The target is a DUF4926 domain-containing protein from Cyanophyceae.

Target sequence: MTQPKLLDTVALLIKLPSDRLSLVEENSLALEELPIGLVGTIVHIYDRDDALCRYLVEFSDSQGREYAMATLQAQDFLVLQYELVTV

Starting antibody Fv, numbered sequentially along each chain: VH: EVQLVQSGAEVKKPGASVKVSCKASGYTRGFKEYHWVRQAPGQGLEWIGGILVVDGFTYYRRKFQGRVTMTADTSTSTVYMELSSLRSEDTAVYYCARLRLPGRYRLIVIYYWGQGTLVTVSS VL: DVQVTQSPSSLSASVGDRVTITCRSSQSLLGPDGYIYLSWYLHKPGKAPQLLIYDASSRASGVPDRFSGSGSGTDFTLTISSLQPEDFATYYCLQSKSSPMTFGQGTKVEIK

Folding the sequences together gives this model.
Amino acid sequence: MTQPKLLDTVALLIKLPSDRLSLVEENSLALEELPIGLVGTIVHIYDRDDALCRYLVEFSDSQGREYAMATLQAQDFLVLQYELVTV
Amino acid sequence: EVQLVQSGAEVKKPGASVKVSCKASGYTRGFKEYHWVRQAPGQGLEWIGGILVVDGFTYYRRKFQGRVTMTADTSTSTVYMELSSLRSEDTAVYYCARLRLPGRYRLIVIYYWGQGTLVTVSS
Amino acid sequence: DVQVTQSPSSLSASVGDRVTITCRSSQSLLGPDGYIYLSWYLHKPGKAPQLLIYDASSRASGVPDRFSGSGSGTDFTLTISSLQPEDFATYYCLQSKSSPMTFGQGTKVEIK
């Protein structure tokens, strides 16, 4: 219902092959791919009137270190929300 | 680090097109968003538009809409800007630039710049 | 579109002078993420532009500490505490909060 917004927490609905990834540091661990369900954060939104938005999502390792980024469309992820549903 | 090398100067007649290339070298696994900025003689910097390399998503300043096309070739780490229907007021130095996260912040900024390409449009 | 306006358009100064340049935005550049989408660039003829300041006040890597930035909403300042010979250039602010990105008109700093 609501559009994804900056700082939303999201989970991948697709696998991301390594050629879709931008690494945060040159010496980052070499990755094969990121799995479905991996959690990331929206850090930028590309908005254009005549096209669907693009979302830059940042993924961190288990230590909270920024690891990789990918540019995604809304269909590629699920926005994770924690709020009560009103009836 | 990333280095951006642009194609050489061009002289064009009004109504022609120009295609400027921008080749990236060095650390190429970083964030891949490129912008084009120009400076006409005696004028300030003017943002033209940007391209996301991952899927070719482009966004242009309205005044260039319909005349500018930005493309990317991932196999050669090269981005292109083509400007058509050239006018004398399109005479400028054209810069490609690449965005980066400057350190550990999530803020994306224009950081790496090419050397510039002079495009002269004259009769 | 978000407009940014610089003041002054040009100035003359001597080596060692304190220089202050202002940039005013038509809308707040503070994002919901807490970052400020205002950066400053230095540009010399025949050279590529160079990032000086991002997030309104953070110096880019390798930028001398005589350069400082301030501001958090619509009014921003670049200060050069003691002008050096290499600082004679044109300075631009850039807003990157909203597309299209917009530069200020520039401030040319010339030798007096």
């Amino acid at each position: 219902m609501t559009q994804p917004k900056l700082l939303d927490t999201v989970a991948l609905l697709i696998k991301l092959p390594s050629d879709r990834l931008s690494l945060v540091e040159e010496n980052s661990l070499a990755l094969e791919e990121l799995p479905i369900g991996l959690v990331g954060t929206i850090v930028h939104i590309y908005d254009r009137d005549d096209a669907l938005c693009r979302y830059l999502v940042e993924f961190s390792d288990s230590q909270g270190r920024e690891y990789a980024m990918a540019t995604l469309q809304a269909q590629d992820f699920l926005v994770l929300q924690y709020e009560l549903v009103t009836v | 680090e990333v280095q951006l090398v642009q194609s050489g100067a061009e002289v064009k007649k009004p109504g022609a097109s120009v295609k400027v290339s921008c080749k990236a070298s060095g650390y190429t696994r970083g964030f891949k968003e490129y912008h084009w900025v120009r400076q006409a003689p005696g004028q300030g910097l003017e943002w033209i538009g940007g391209i996301l390399v991952v899927d070719g998503f482009t966004y242009y300043r309205r005044k260039f809409q319909g005349r500018v096309t930005m493309t990317a070739d991932t196999s050669t780490s090269t981005v292109y800007m083509e400007l058509s229907s050239l006018r004398s007021e399109d005479t400028a130095v054209y810069y490609c630039a690449r965005l980066r996260l400057p350190g550990r912040y999530r803020l994306i900024v224009i950081y790496y710049w090419g050397q510039g390409t002079l495009v002269t449009v004259s009769s | 579109d978000v407009q940014v306006t610089q003041s002054p358009s040009s100035l003359s100064a001597s080596v060692g002078d304190r220089v202050t340049i202002t940039c005013r935005s038509s809308q707040s550049l503070l994002g919901p993420d807490g970052y400020i989408y205002l950066s400053w660039y230095l540009h010399k003829p025949g050279k590529a532009p160079q990032l000086l300041i991002y997030d309104a006040s953070s110096r880019a890597s390798g930028v001398p500490d005589r350069f400082s930035g301030s501001g958090s909403g619509t009014d921003f300042t670049l200060t050069i505490s003691s002008l050096q010979p290499e600082d004679f250039a044109t300075y631009y602010c850039l807003q990157s909060k909203s597309s299209p990105m917009t530069f200020g008109q520039g401030t040319k700093v010339e030798i007096k």

All structures and binding effects here are computed predictions, not measurements.

## Trial 1: Heavy 54

The mutation under evaluation is V to G at position 54 of the heavy chain, and the variant is predicted to bind as tightly as the starting design. In CDR-H2, valine rests against target R20 and T71. Glycine gives up both, but heavy L52 picks up T71, which may compensate. The starting design remains the template, the best design so far and the base for the next mutation.

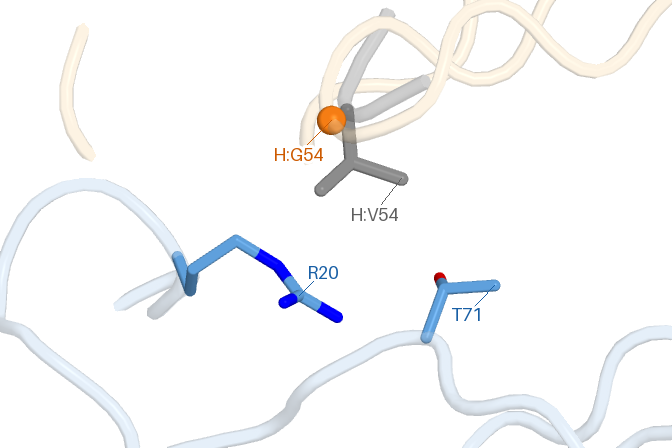
Heavy V to G at position 54, with the old residue in gray, the new one in orange and target R20 and T71 in blue. The close-ups each come from a single predicted structure, whose polar contacts are dashed; the text counts only contacts that most of the models share.

## Trial 2: Light 37

Carrying Y to S at position 37 of the light chain, the binder matches the template in predicted binding. This CDR-L1 tyrosine only grazes target L6, so it probably has little to lose. Serine makes no lasting contact, and the links from heavy G30 to target S22 and heavy I108 to target L56 lapse without apparent cost.

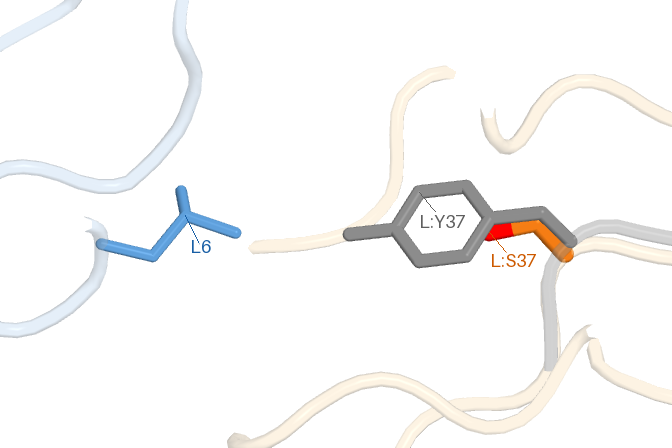
Light Y to S at position 37, with target L6.

## Trial 3: Heavy 54

With V to T at position 54 of the heavy chain, predicted affinity holds steady. Threonine, similar in shape but more polar, loses target R20 and just brushes T71. Together with glycine, this suggests that valine's contacts are dispensable.

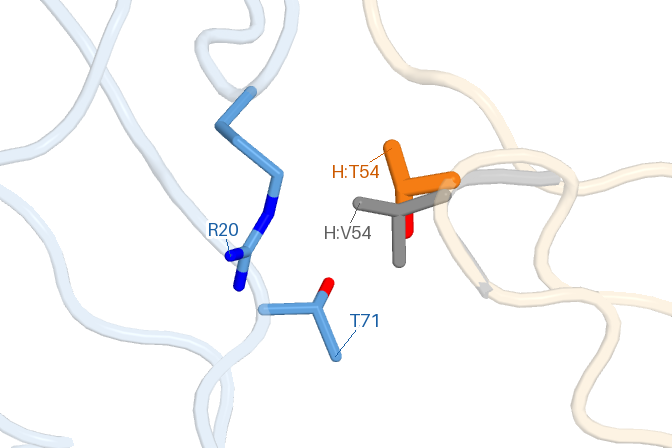
Heavy V to T at position 54, with target R20 and T71.

## Trial 4: Heavy 59

For predicted binding, Y to F at position 59 of the heavy chain is beneficial. Either ring in this CDR-H2 position lies against Y46 on a target strand. Removing the hydroxyl may make the ring easier to bury, but the contacts don't explain the gain: heavy G30, heavy I108 and light D33 actually lose their links to target S22, L56 and L6, respectively. This variant becomes the template.

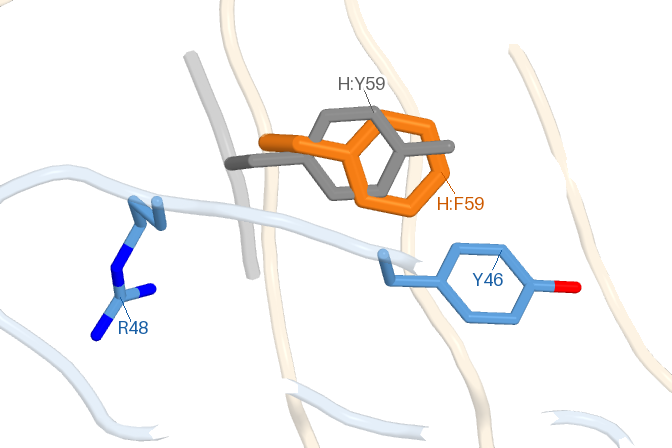
Heavy Y to F at position 59, with target Y46 and R48.

## Trial 5: Heavy 31

Here the mutation is F to T at position 31 of the heavy chain, and the result is a looser predicted binder than the template. The CDR-H1 phenylalanine sits against target S22 and L56. Threonine makes a backbone hydrogen bond to S22 but leaves L56, and that lost hydrophobic contact is the likely cost.

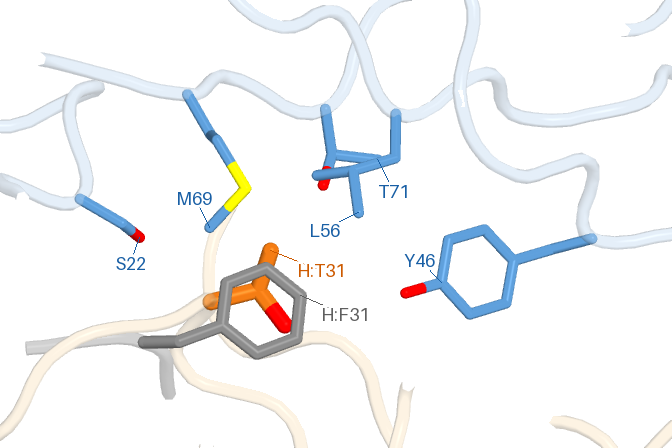
Heavy F to T at position 31, with target S22, Y46, L56 and M69.

## Trial 6: Heavy 58

Carrying T to N at position 58 of the heavy chain, the binder forms a modelled interaction as strong as the template's. Both small polar residues hydrogen-bond from CDR-H2 to target R48 through backbone and side chain, so little changes. Heavy V54 gains contact with target T71, to no evident benefit.

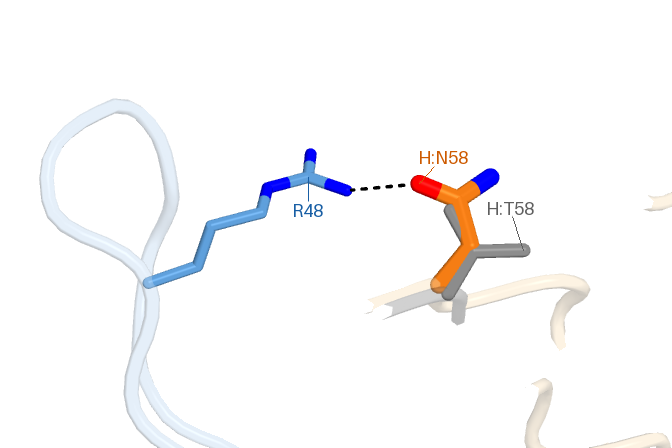
Heavy T to N at position 58, with target R48.

## Trial 7: Heavy 31

With F to P at position 31 of the heavy chain, computed affinity stays about level. Proline lets go of target S22 but, unlike threonine, keeps L56, which may be why it is tolerated. Elsewhere, heavy Y27 gains a hydrogen bond to the target L23 backbone, and heavy R29 and F57 reach target V24 and L52, respectively. Heavy T58 loses its side-chain bond to target R48.

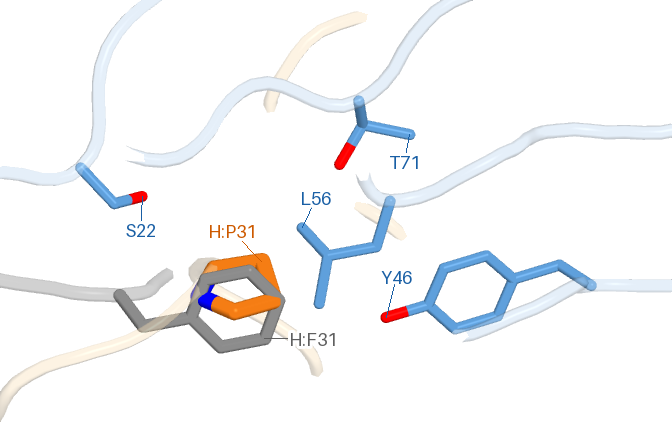
Heavy F to P at position 31, with target S22, Y46, L56 and T71.

## Trial 8: Heavy 33

For predicted binding, E to R at position 33 of the heavy chain is very harmful. The CDR-H1 glutamate lies against target Y46 and hydrogen-bonds to it. The variant cannot be placed reliably on the target, so its contacts are unknown. Arginine, longer and oppositely charged, probably cannot fill glutamate's role as a hydrogen-bond acceptor.

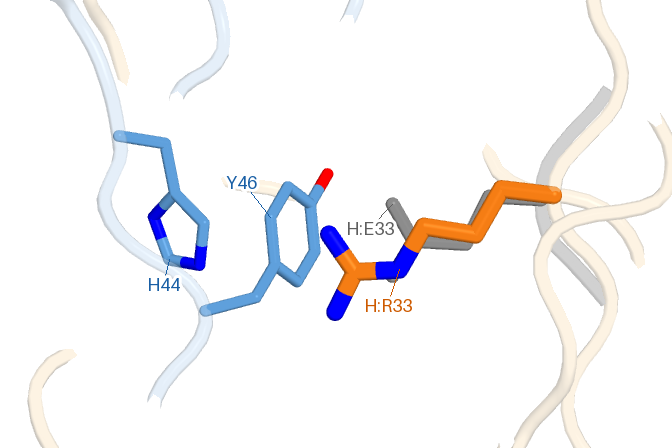
Heavy E to R at position 33, laid onto the template's pose, with target H44 and Y46.

## Trial 9: Heavy 103

This trial evaluates G to D at position 103 of the heavy chain, and the variant is predicted to bind as tightly as the template. Neither residue engages the target consistently from this spot in CDR-H3. Heavy V54 and I108 regain target T71 and L56, respectively, with no clear effect.

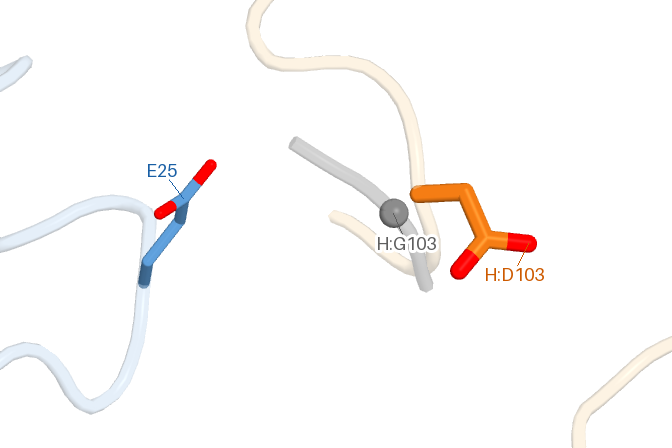
Heavy G to D at position 103, with target E25.

## Trial 10: Heavy 58

Carrying T to W at position 58 of the heavy chain, the binder forms a stronger predicted interaction than the template does. The backbone hydrogen bond to target R48 survives, while the side-chain bond gives way to tryptophan lying against that loop arginine. Broad aromatic rings pair well with arginine, which may explain a gain that asparagine doesn't deliver. Heavy V54 also recovers target T71, and light D33 recovers target L6. This variant becomes the template.

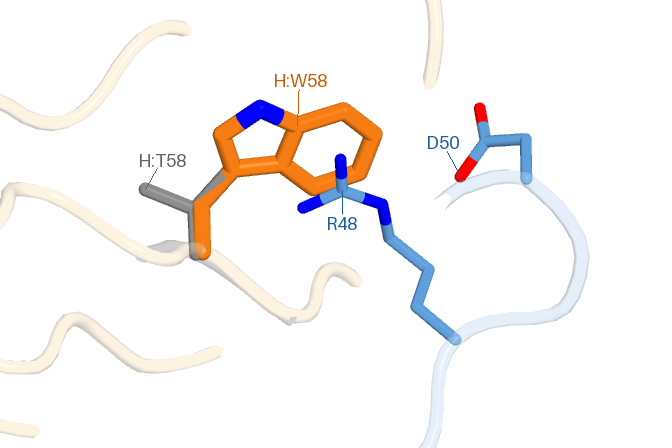
Heavy T to W at position 58, with target R48 and D50.

## Trial 11: Heavy 57

With F to D at position 57 of the heavy chain, predicted affinity falls sharply. The CDR-H2 phenylalanine nestles among target Y46, R48 and R54. Aspartate might seem a good partner for the arginines, yet the variant yields no trustworthy bound structure. The site appears to need the ring's broad surface more than a complementary charge.

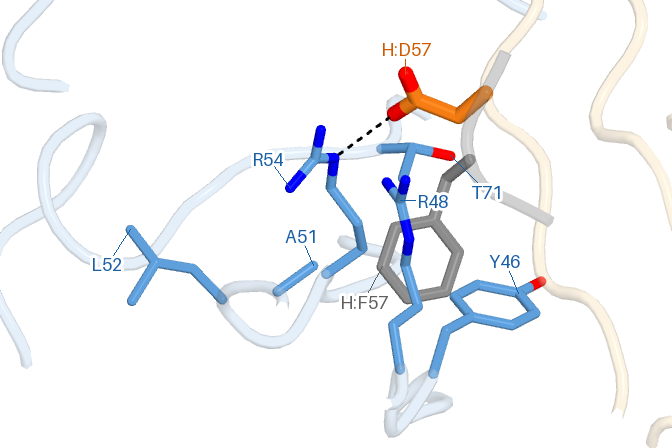
Heavy F to D at position 57, with target Y46, R48 and R54.

## Trial 12: Light 33

For predicted binding, D to F at position 33 of the light chain is inconsequential. In CDR-L1, aspartate touches target L6 and L7, whereas phenylalanine touches L7 and V43, seemingly an even trade. Heavy E1 is no longer close to the like-charged target E26, but heavy L101 loses target V24.

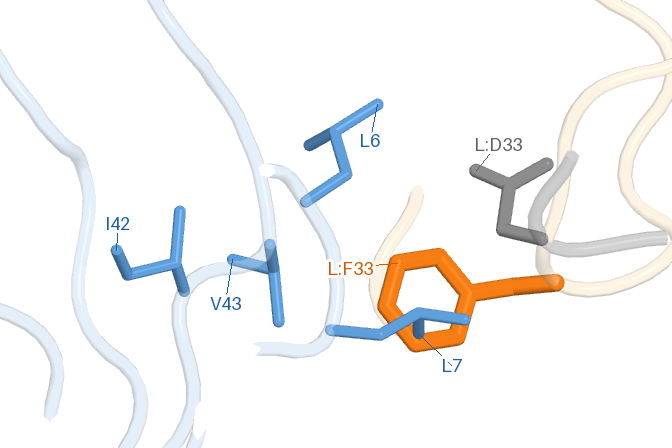
Light D to F at position 33, with target L6, L7, I42 and V43.

## Trial 13: Heavy 31

Under evaluation is F to H at position 31 of the heavy chain, and the result is a tighter predicted binder than the template. Histidine keeps target L56, exchanges S22 for M69 and adds a hydrogen bond to Y46. Its advantage plausibly comes from a ring that both covers hydrophobic strand residues and offers a polar nitrogen. This variant becomes the template.

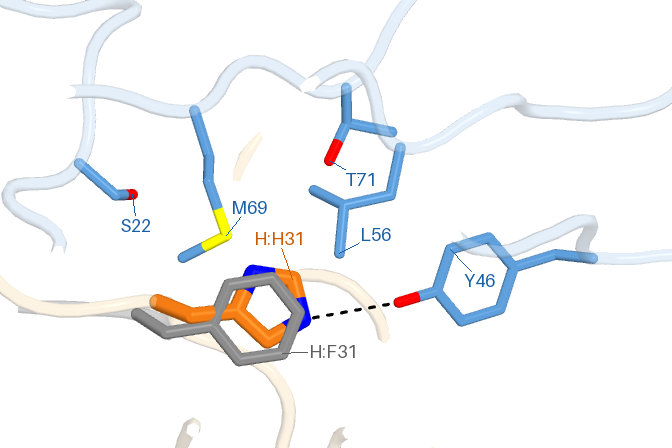
Heavy F to H at position 31, with target S22, Y46, L56 and M69.

## Trial 14: Heavy 29

Carrying R to K at position 29 of the heavy chain, the binder matches the template in computed binding strength. Both residues lean on target L23 from CDR-H1 and bond to it backbone to backbone, an arrangement that seems not to need arginine's particular tip.

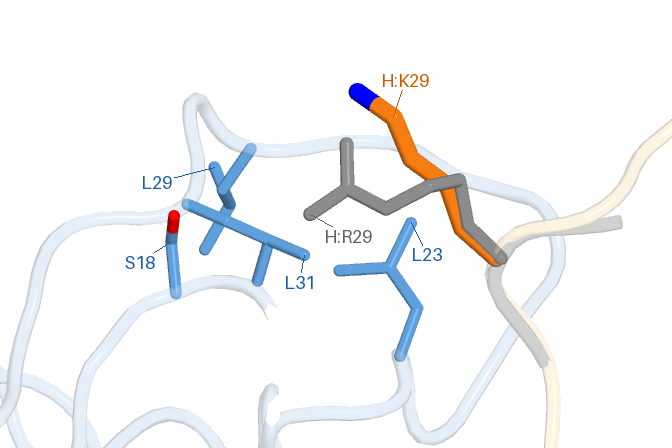
Heavy R to K at position 29, with target S18, L23, L29 and L31.

## Trial 15: Heavy 101

With L to F at position 101 of the heavy chain, predicted affinity is essentially unchanged. The CDR-H3 leucine touches target V24 and M69, while phenylalanine keeps only M69, which may be enough. Heavy Y112 also loses its hydrogen bond to target E26. The template keeps leucine.

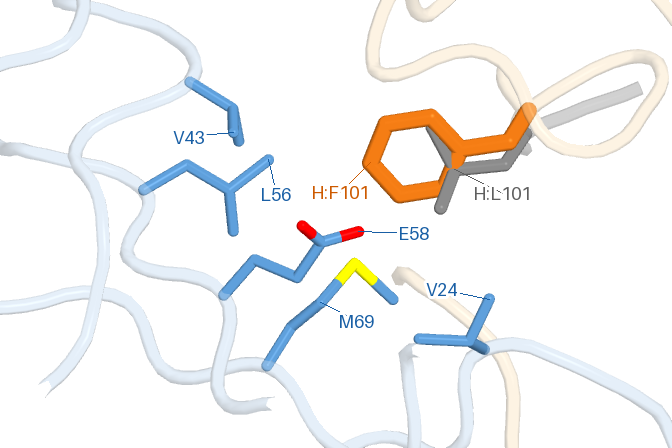
Heavy L to F at position 101, with target V24, L56 and M69.

## What the predictions favor

The best design in the series carries three heavy-chain mutations: Y to F at position 59, T to W at position 58 and F to H at position 31. It is predicted to bind far better than the start, with a confidently modelled interface.

Its sequence: VH: EVQLVQSGAEVKKPGASVKVSCKASGYTRGHKEYHWVRQAPGQGLEWIGGILVVDGFWFYRRKFQGRVTMTADTSTSTVYMELSSLRSEDTAVYYCARLRLPGRYRLIVIYYWGQGTLVTVSS VL: DVQVTQSPSSLSASVGDRVTITCRSSQSLLGPDGYIYLSWYLHKPGKAPQLLIYDASSRASGVPDRFSGSGSGTDFTLTISSLQPEDFATYYCLQSKSSPMTFGQGTKVEIK

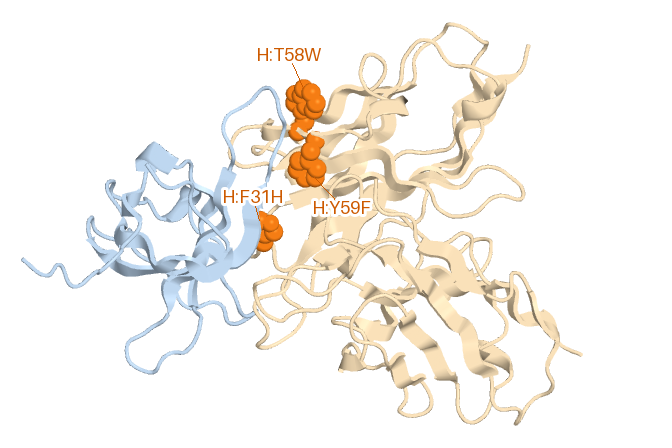
The whole final complex, with the target in pale blue, the binder in pale orange and the side chains that differ from the start as orange spheres.

The predictions favor a binder whose CDR-H1 and CDR-H2 surround target Y46 and reach R48, R54 and L56. Heavy 31 does best as histidine, which covers target L56 while bonding to Y46, and heavy 33 suits glutamate, which bonds to the same tyrosine. Heavy 57 to 59 favor an aromatic run of phenylalanine, tryptophan and phenylalanine.

Salt bridges join heavy D55, R100 and R106 to target R54, E26 and E58, respectively, though no trial tests their worth. Heavy 29, 54, 101 and 103 and light 33 and 37 tolerate the mutations tried. The changes to avoid are a small polar residue at heavy 31 that abandons target L56 and, above all, reversing the charge at heavy 33 or trading the ring at heavy 57 for a short acidic side chain.